# Fitting an antibody to an acidic surface

A surface that mixes carboxylates with hydrophobic side chains poses a chemical problem: a binder must cover the greasy parts without stranding charges away from water. The DUF4926 domain-containing protein from Pseudomonas japonica presents such a surface, spread over strands and loops.

The target sequence: MFKEYDVVVAVNSLSDQVFPGCTGVVLLCLDSDHYEVEFVDGDGESLEVLTVSEAALELKEDSGQS

The starting antibody Fv: VH: EVQLVESGAEVKKPGSSVKVSCKASGGIDFHHTFSWVRQAPGQGLEWMGGIILIIGMENYAQKFQGRVTITADRSTSTVYMELSGLRSEDTAVYYCARHEIIRGEPSKTLWGRGTLVTVSS VL: QSVLTQPPSASGTPGQRVTISCSGSSSNIGRYGVYWYQQLPGTAPKLLIYRNNNRQSGVPDRFSGSKSGTSASLAISGLRSEDEADYYCATSDGSSGTKVFGGGTKLTVL

Predicted starting complex, target first:
Amino acid sequence: MFKEYDVVVAVNSLSDQVFPGCTGVVLLCLDSDHYEVEFVDGDGESLEVLTVSEAALELKEDSGQS
Amino acid sequence: EVQLVESGAEVKKPGSSVKVSCKASGGIDFHHTFSWVRQAPGQGLEWMGGIILIIGMENYAQKFQGRVTITADRSTSTVYMELSGLRSEDTAVYYCARHEIIRGEPSKTLWGRGTLVTVSS
Amino acid sequence: QSVLTQPPSASGTPGQRVTISCSGSSSNIGRYGVYWYQQLPGTAPKLLIYRNNNRQSGVPDRFSGSKSGTSASLAISGLRSEDEADYYCATSDGSSGTKVFGGGTKLTVL
Repeated sequence: MFKEYDVVVAVNSLSDQVFPGCTGVVLLCLDSDHYEVEFVDGDGESLEVLTVSEAALELKEDSGQS
Repeated sequence: EVQLVESGAEVKKPGSSVKVSCKASGGIDFHHTFSWVRQAPGQGLEWMGGIILIIGMENYAQKFQGRVTITADRSTSTVYMELSGLRSEDTAVYYCARHEIIRGEPSKTLWGRGTLVTVSS
Repeated sequence: QSVLTQPPSASGTPGQRVTISCSGSSSNIGRYGVYWYQQLPGTAPKLLIYRNNNRQSGVPDRFSGSKSGTSASLAISGLRSEDEADYYCATSDGSSGTKVFGGGTKLTVL
């Protein structure tokens, strides 16, 4: 279960620009299984904001708190 | 107005290191990312690497892997780029740039004025 | 050497439309958004176009960007003498998403 501002990694292809290994930041926890995530490129520029299920994500870094 | 203030020009010998600073006058927030881009005289732009504060990650161009280190000091609002093993082809203007993460929208990008590093024997 | 190929120069006369191409591959332009930068002599680069076809705030609408397959294009209509500058395309590359710049195009306004 992810928290706001957790750093996550896509484990599946989620769009034309978001592939496995793409890093994102959790912006909003929508429900127990769905999150709004902003994915970024290697320079930190926003690629997309997507609604993603927990199963498509892996925790990279715990935010600790908000 | 927020500005990126880079350290002054430097002249270095081959084999030495240089550490260029980039201070953000308005401070550094975890929403900021910083990148370093260099330009040799008469040449094009070359991305060296960046630091993504919200992710806690540094990313480097393969050409510079092992020679470049980018760090941030949030207490002094300063980002550093250190390049080791200097050669004459490293003579260039070194720019820092700051980006902001915005929910699906681009952030305003700021650029420093550039720091000339000259490597001569 | 850049993985993004631009013509080294381009030219036009005032009032004309000029295009600058940027050729890449499926690992960069075919996968990621393309950015365009303008660099006036003696100055830092300035972002013109982000994510293929979006103009940055303050950029005149005579600048436009487009992308098709693994190629991108910057178009400048109503060419003016102050448009004389170097122009760079940039995008992410590979699975790591590292940035690459094109080699640059020197635009001369005749």

HC and LC mark the antibody's heavy and light chains, each numbered sequentially; residues without either label belong to the target. Every structure and binding outcome here comes from computation, with nothing measured. Each candidate is compared with the working design, the best so far.

## The CDR-H2, CDR-H3 and CDR-L1 loops

Problem: How does HC N59H/G104N, spanning CDR-H2 and CDR-H3, affect binding?

Solution: Predicted binding is reduced. HC N59 hydrogen-bonds to the backbone of G42, while HC G104 only grazes V49. Histidine may disturb that bond, but the candidate has no reliable pose, and neither substitution can be singled out.

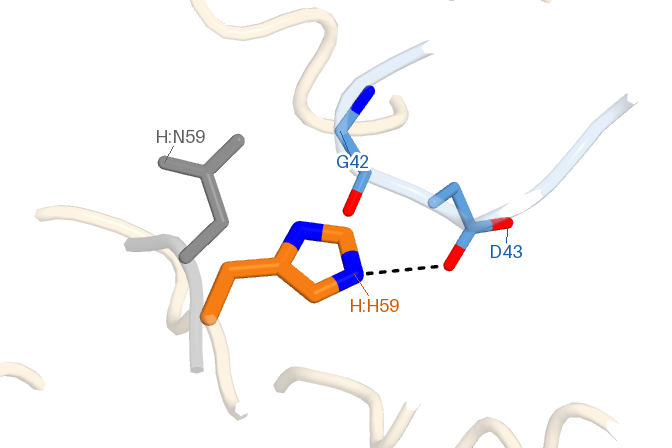
HC N59H near G42 and D43, with the old side chain gray, the new one orange and target residues blue. The close-ups each come from a single predicted structure, whose polar contacts are dashed; the text goes by what most predictions agree on, which may be fewer bonds.

Problem: What does LC R31N do in CDR-L1?

Solution: It is predicted to diminish binding. The long arginine side chain rests against F19, and asparagine may be too short to replace it. The new pose is too uncertain to confirm this.

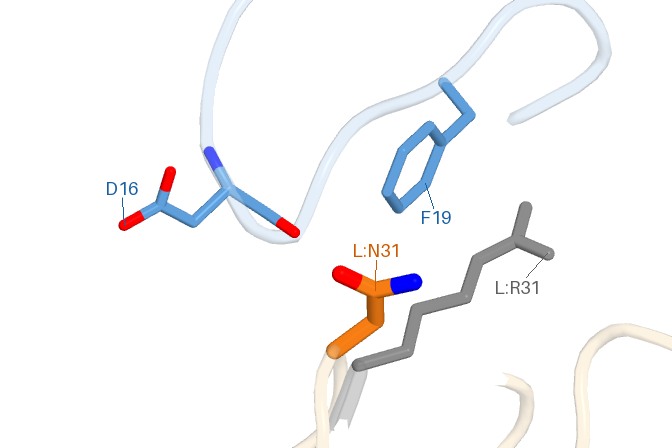
LC R31N near D16 and F19, with the candidate laid onto the earlier pose.

Problem: Does removing a CDR-L1 hydroxyl with LC Y35F matter?

Solution: Predicted binding is unchanged. Tyrosine only brushes E45 and S46, whereas phenylalanine packs against E45. The hydroxyl seems to contribute little at this stage, and the starting design stays.

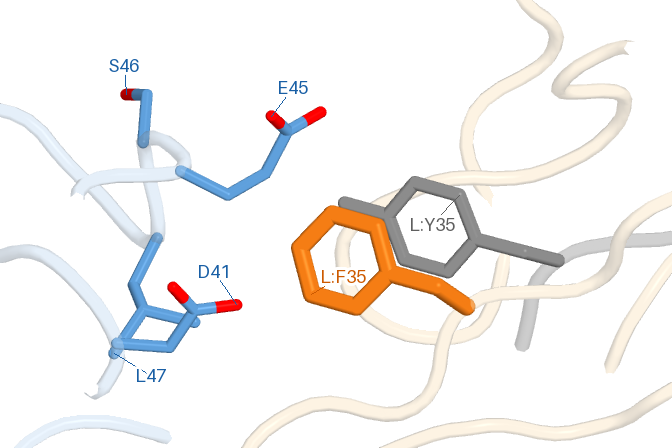
LC Y35F beside D41, E45, S46 and L47.

Problem: How does HC H99N fare in CDR-H3?

Solution: It ranks about the same. Asparagine keeps histidine's hydrogen bond to E45 but loses its packing. Nearby, HC R103 and HC G104 gain backbone hydrogen bonds to E38, and HC I101 shifts its packing from E38 to G44. These changes may offset one another.

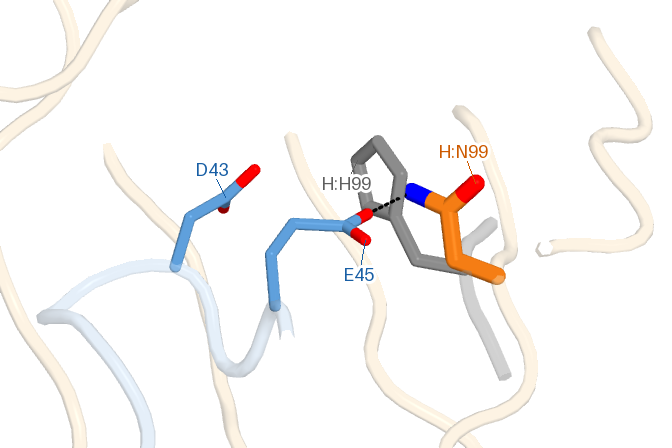
HC H99N beside D43 and E45.

Problem: What comes of pairing CDR-H2 and CDR-H3 substitutions in HC I55L/G104R?

Solution: Predicted affinity holds steady. HC I55 sits against V7 and T23, and leucine preserves its hydrophobic character. Without a trustworthy pose, however, neither new side chain can be assigned contacts.

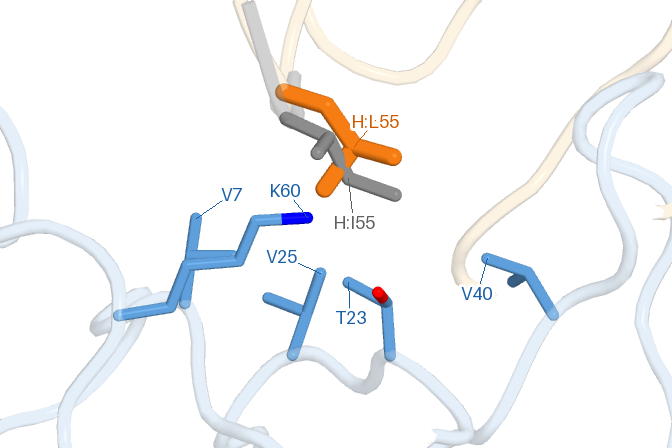
HC I55L near V7, T23 and V25.

Problem: What happens when HC H99K puts an amine in CDR-H3?

Solution: Predicted affinity increases. Lysine still packs against E45, forms salt bridges with both D43 and E45, and hydrogen-bonds to the D43 backbone. HC R103 also gains a backbone bond to E38. Since neutral asparagine brought no gain, charge and reach probably explain the difference. This becomes the working design.

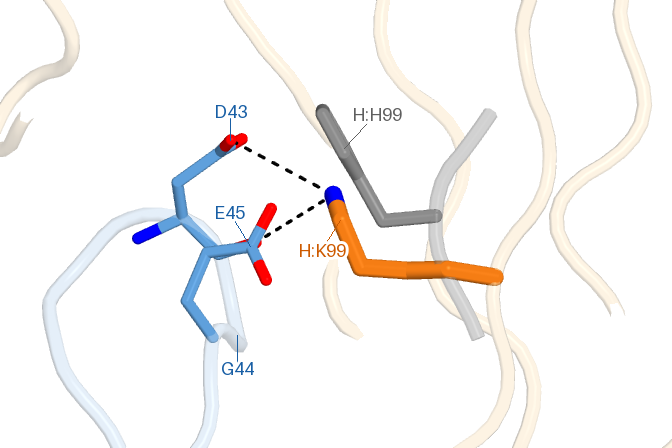
HC H99K beside D43, G44 and E45.

Problem: What is the effect of adding bulk to CDR-H3 with HC G104L?

Solution: The ranking stays level. Glycine's backbone now bonds to E38, but leucine finds no lasting contact, and the HC R103 backbone bond to E38 disappears too. These bonds appear dispensable.

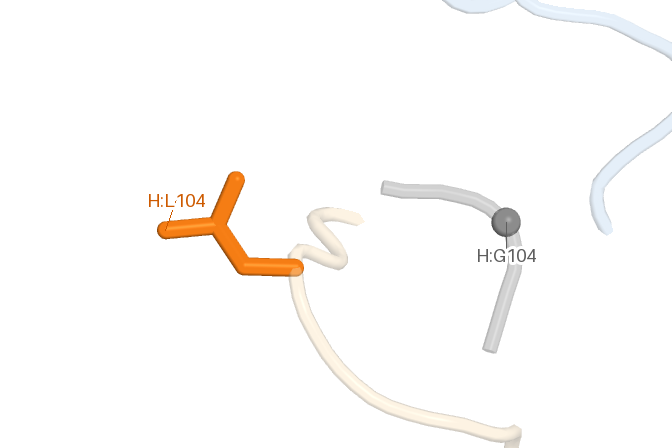
HC G104L, with the old binder laid onto the new pose and no target residue close enough to draw.

Problem: How does HC R103K, which keeps the charge in CDR-H3, compare?

Solution: Predicted binding is unchanged. Arginine packs against L27, pairs with E36 and bonds to E38 through its backbone; lysine merely skims L27 and E38. The contacts do not explain why that loss costs so little.

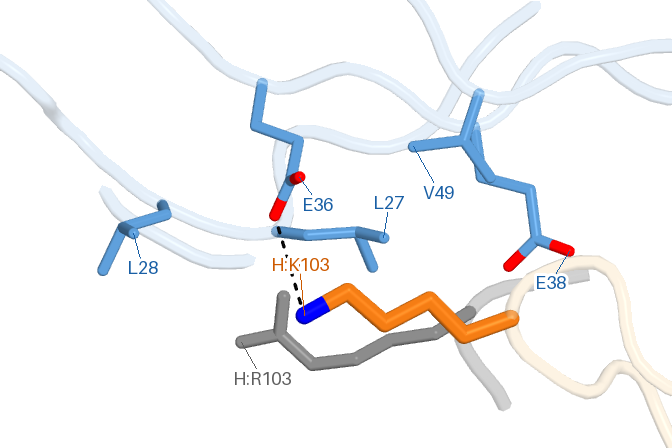
HC R103K near L27, E36 and E38.

Problem: What follows from HC I54H with LC G97Q, in CDR-H2 and CDR-L3?

Solution: The pair is computed to be unfavorable. HC I54 covers V25, and LC G97 makes a backbone-to-backbone hydrogen bond with G42. A polar ring may suit valine poorly, but the pose is unreliable and either substitution could be responsible.

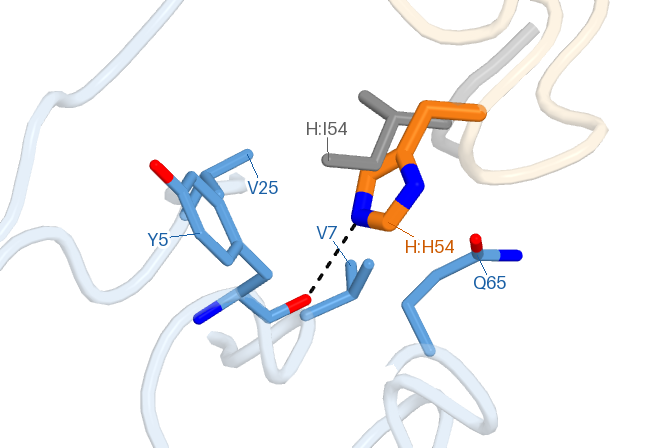
HC I54H near Y5, V7 and V25.

Problem: Does moving a side-chain branch with HC I102L change anything?

Solution: Predicted affinity stays about the same. Both isomers make only glancing contact with E38, so this CDR-H3 position probably lies too far out for their shapes to matter.

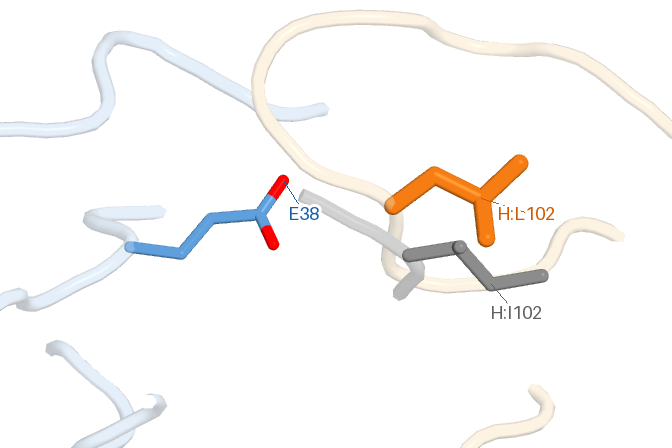
HC I102L near E38.

## CDR-L3 and its neighbors

Problem: How does HC R103I with LC S96Y, in CDR-H3 and CDR-L3, rank?

Solution: It ties with the working design. Isoleucine keeps the backbone bond to E38 but gives up the L27 packing and E36 salt bridge. Tyrosine bonds backbone to backbone with G42, which serine hardly reaches. Together with the lysine result, this suggests HC R103 is replaceable.

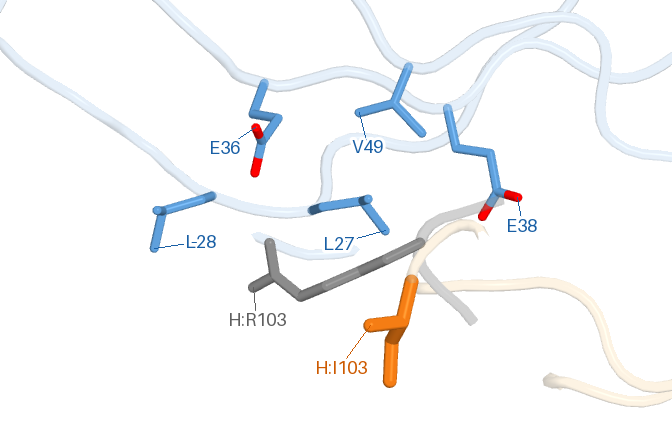
HC R103I near L27, E36 and E38.

Problem: What does LC Y32F/G97L do across CDR-L1 and CDR-L3?

Solution: It is predicted to boost binding. LC F32 keeps tyrosine's contact with L47 and adds Q17 and F19. LC L97 retains the backbone bond to G42 while packing against F19, D41 and L47, and LC R31 gains a hydrogen bond to the D16 backbone. Better burial of F19 and L47 is a plausible cause, though credit cannot be divided. Both substitutions are carried forward.

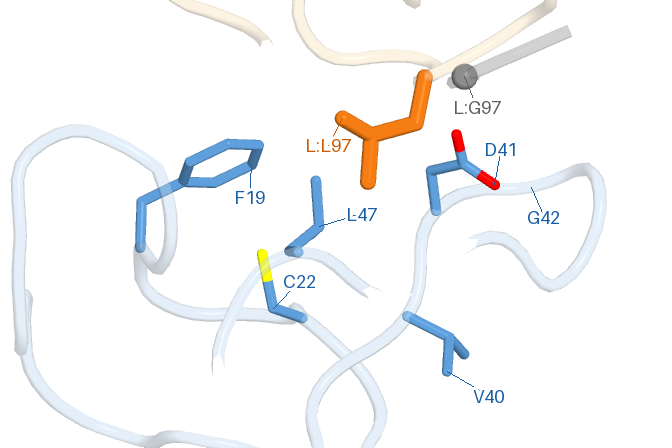
LC G97L among F19, D41, G42 and L47.

Problem: How does exchanging CDR-L3 cations through LC K99R turn out?

Solution: Predicted binding is improved. Lysine forms salt bridges with D43 and E45; arginine packs against both and pairs with D41 instead. LC Y35 also gains a hydrogen bond to E45. With HC K99 already serving D43 and E45, arginine may spread positive charge more evenly along the acidic loop. It joins the working design.

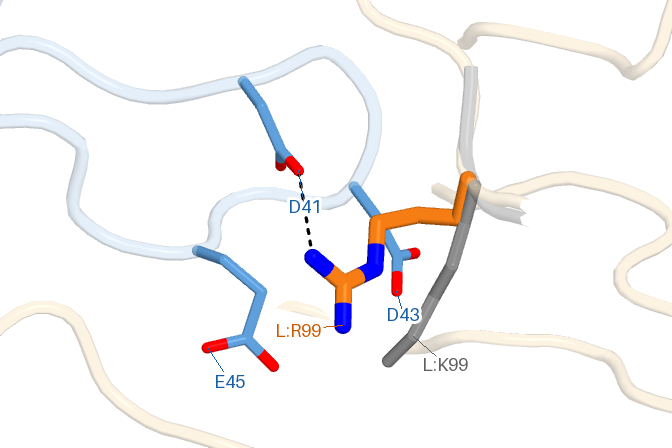
LC K99R beside D41, D43 and E45.

Problem: What happens when HC G56R/G104R adds arginines to CDR-H2 and CDR-H3?

Solution: Predicted affinity decreases. HC R56 pairs with E61, where glycine had no stable contact. HC R104 keeps the backbone bond to E38, adds a salt bridge with E36 and packs against V49. These gains do not explain the decline, and neither arginine is tested alone.

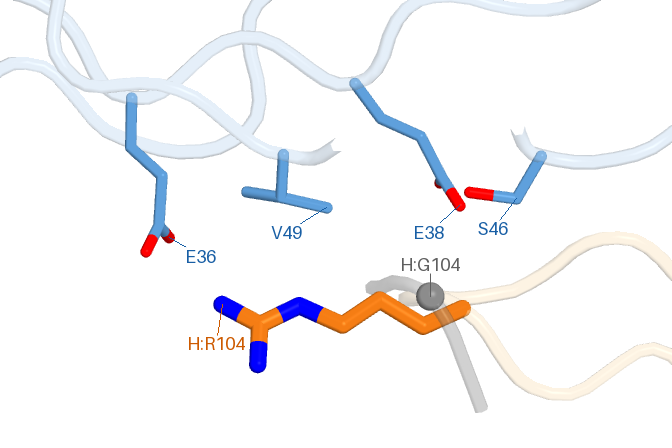
HC G104R near E36, E38 and V49.

Problem: How does an aromatic ring in CDR-L3, from LC L97Y, compare?

Solution: It ranks worse. Tyrosine keeps leucine's contacts, reaches C22 and hydrogen-bonds to the Q17 and F19 backbones, but HC F30 loses its packing against Y5. The larger ring may shift the whole antibody, trading a distant contact for local ones.

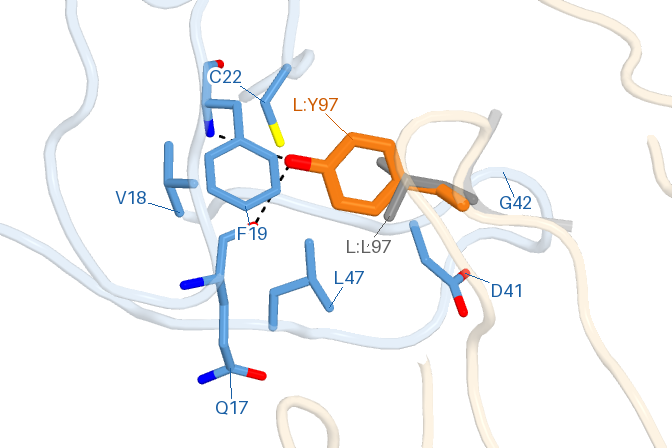
LC L97Y among Q17, F19, C22 and L47.

Problem: What does LC G94L do nearby in CDR-L3?

Solution: Predicted binding is reduced. Leucine packs against F19, which glycine only grazes, while HC I102 reaches L27 and LC R51 bonds to S46. However, LC L97 stops packing against D41 and L47, and LC R31 against D16. The added bulk may displace better-placed neighbors.

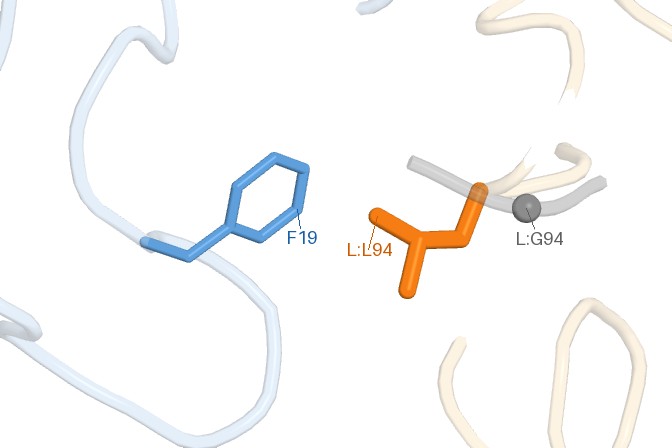
LC G94L beside F19.

## The heavy-chain rim

Problem: What results from HC M57E/I102L in CDR-H2 and CDR-H3?

Solution: Predicted binding is unchanged. Methionine lightly touches T23 and K60, whereas glutamate forms a salt bridge with K60. HC L102 again just brushes E38. The new ion pair may only repay the cost of shedding water.

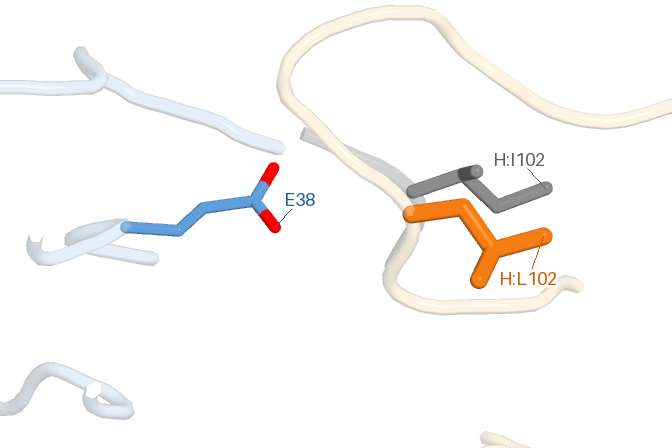
HC I102L near E38.

## The whole interface

The best design carries HC H99K and LC Y32F/G97L/K99R. It ranks far better than the start in predicted binding, with a moderately confident modelled interface.

Its sequence: VH: EVQLVESGAEVKKPGSSVKVSCKASGGIDFHHTFSWVRQAPGQGLEWMGGIILIIGMENYAQKFQGRVTITADRSTSTVYMELSGLRSEDTAVYYCARKEIIRGEPSKTLWGRGTLVTVSS VL: QSVLTQPPSASGTPGQRVTISCSGSSSNIGRFGVYWYQQLPGTAPKLLIYRNNNRQSGVPDRFSGSKSGTSASLAISGLRSEDEADYYCATSDGSSLTRVFGGGTKLTVL

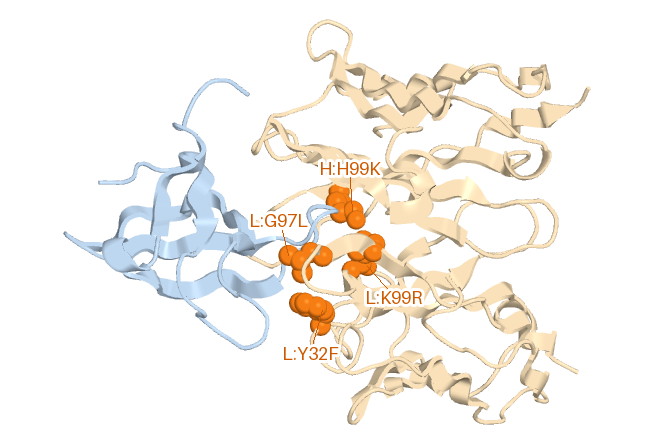
The final complex, with the target pale blue, the binder pale orange and side chains that differ from the start as orange spheres.

The predictions favor long cations aimed at the acidic loop: HC K99 for D43 and E45, and LC R99 for D41. Hydrogen bonds from HC S35, HC W47, HC N59, LC Y35 and LC S92 surround the same loop.

They also favor hydrophobic cover for F19 and L47 from LC F32 and LC L97, with the long LC R31 alongside. On the strands, HC I54 and HC I55 cover Y5, V7, T23 and V25, and HC I101 rests on V40, though none is tested alone. HC positions 102 to 104 appear more tolerant.

The predictions argue against shortening LC R31 to asparagine, enlarging LC L97 to tyrosine or filling LC position 94 with leucine. Extra salt bridges to E36, K60 and E61 bring no computed gain in the combinations tried, so charge appears best spent on D41, D43 and E45.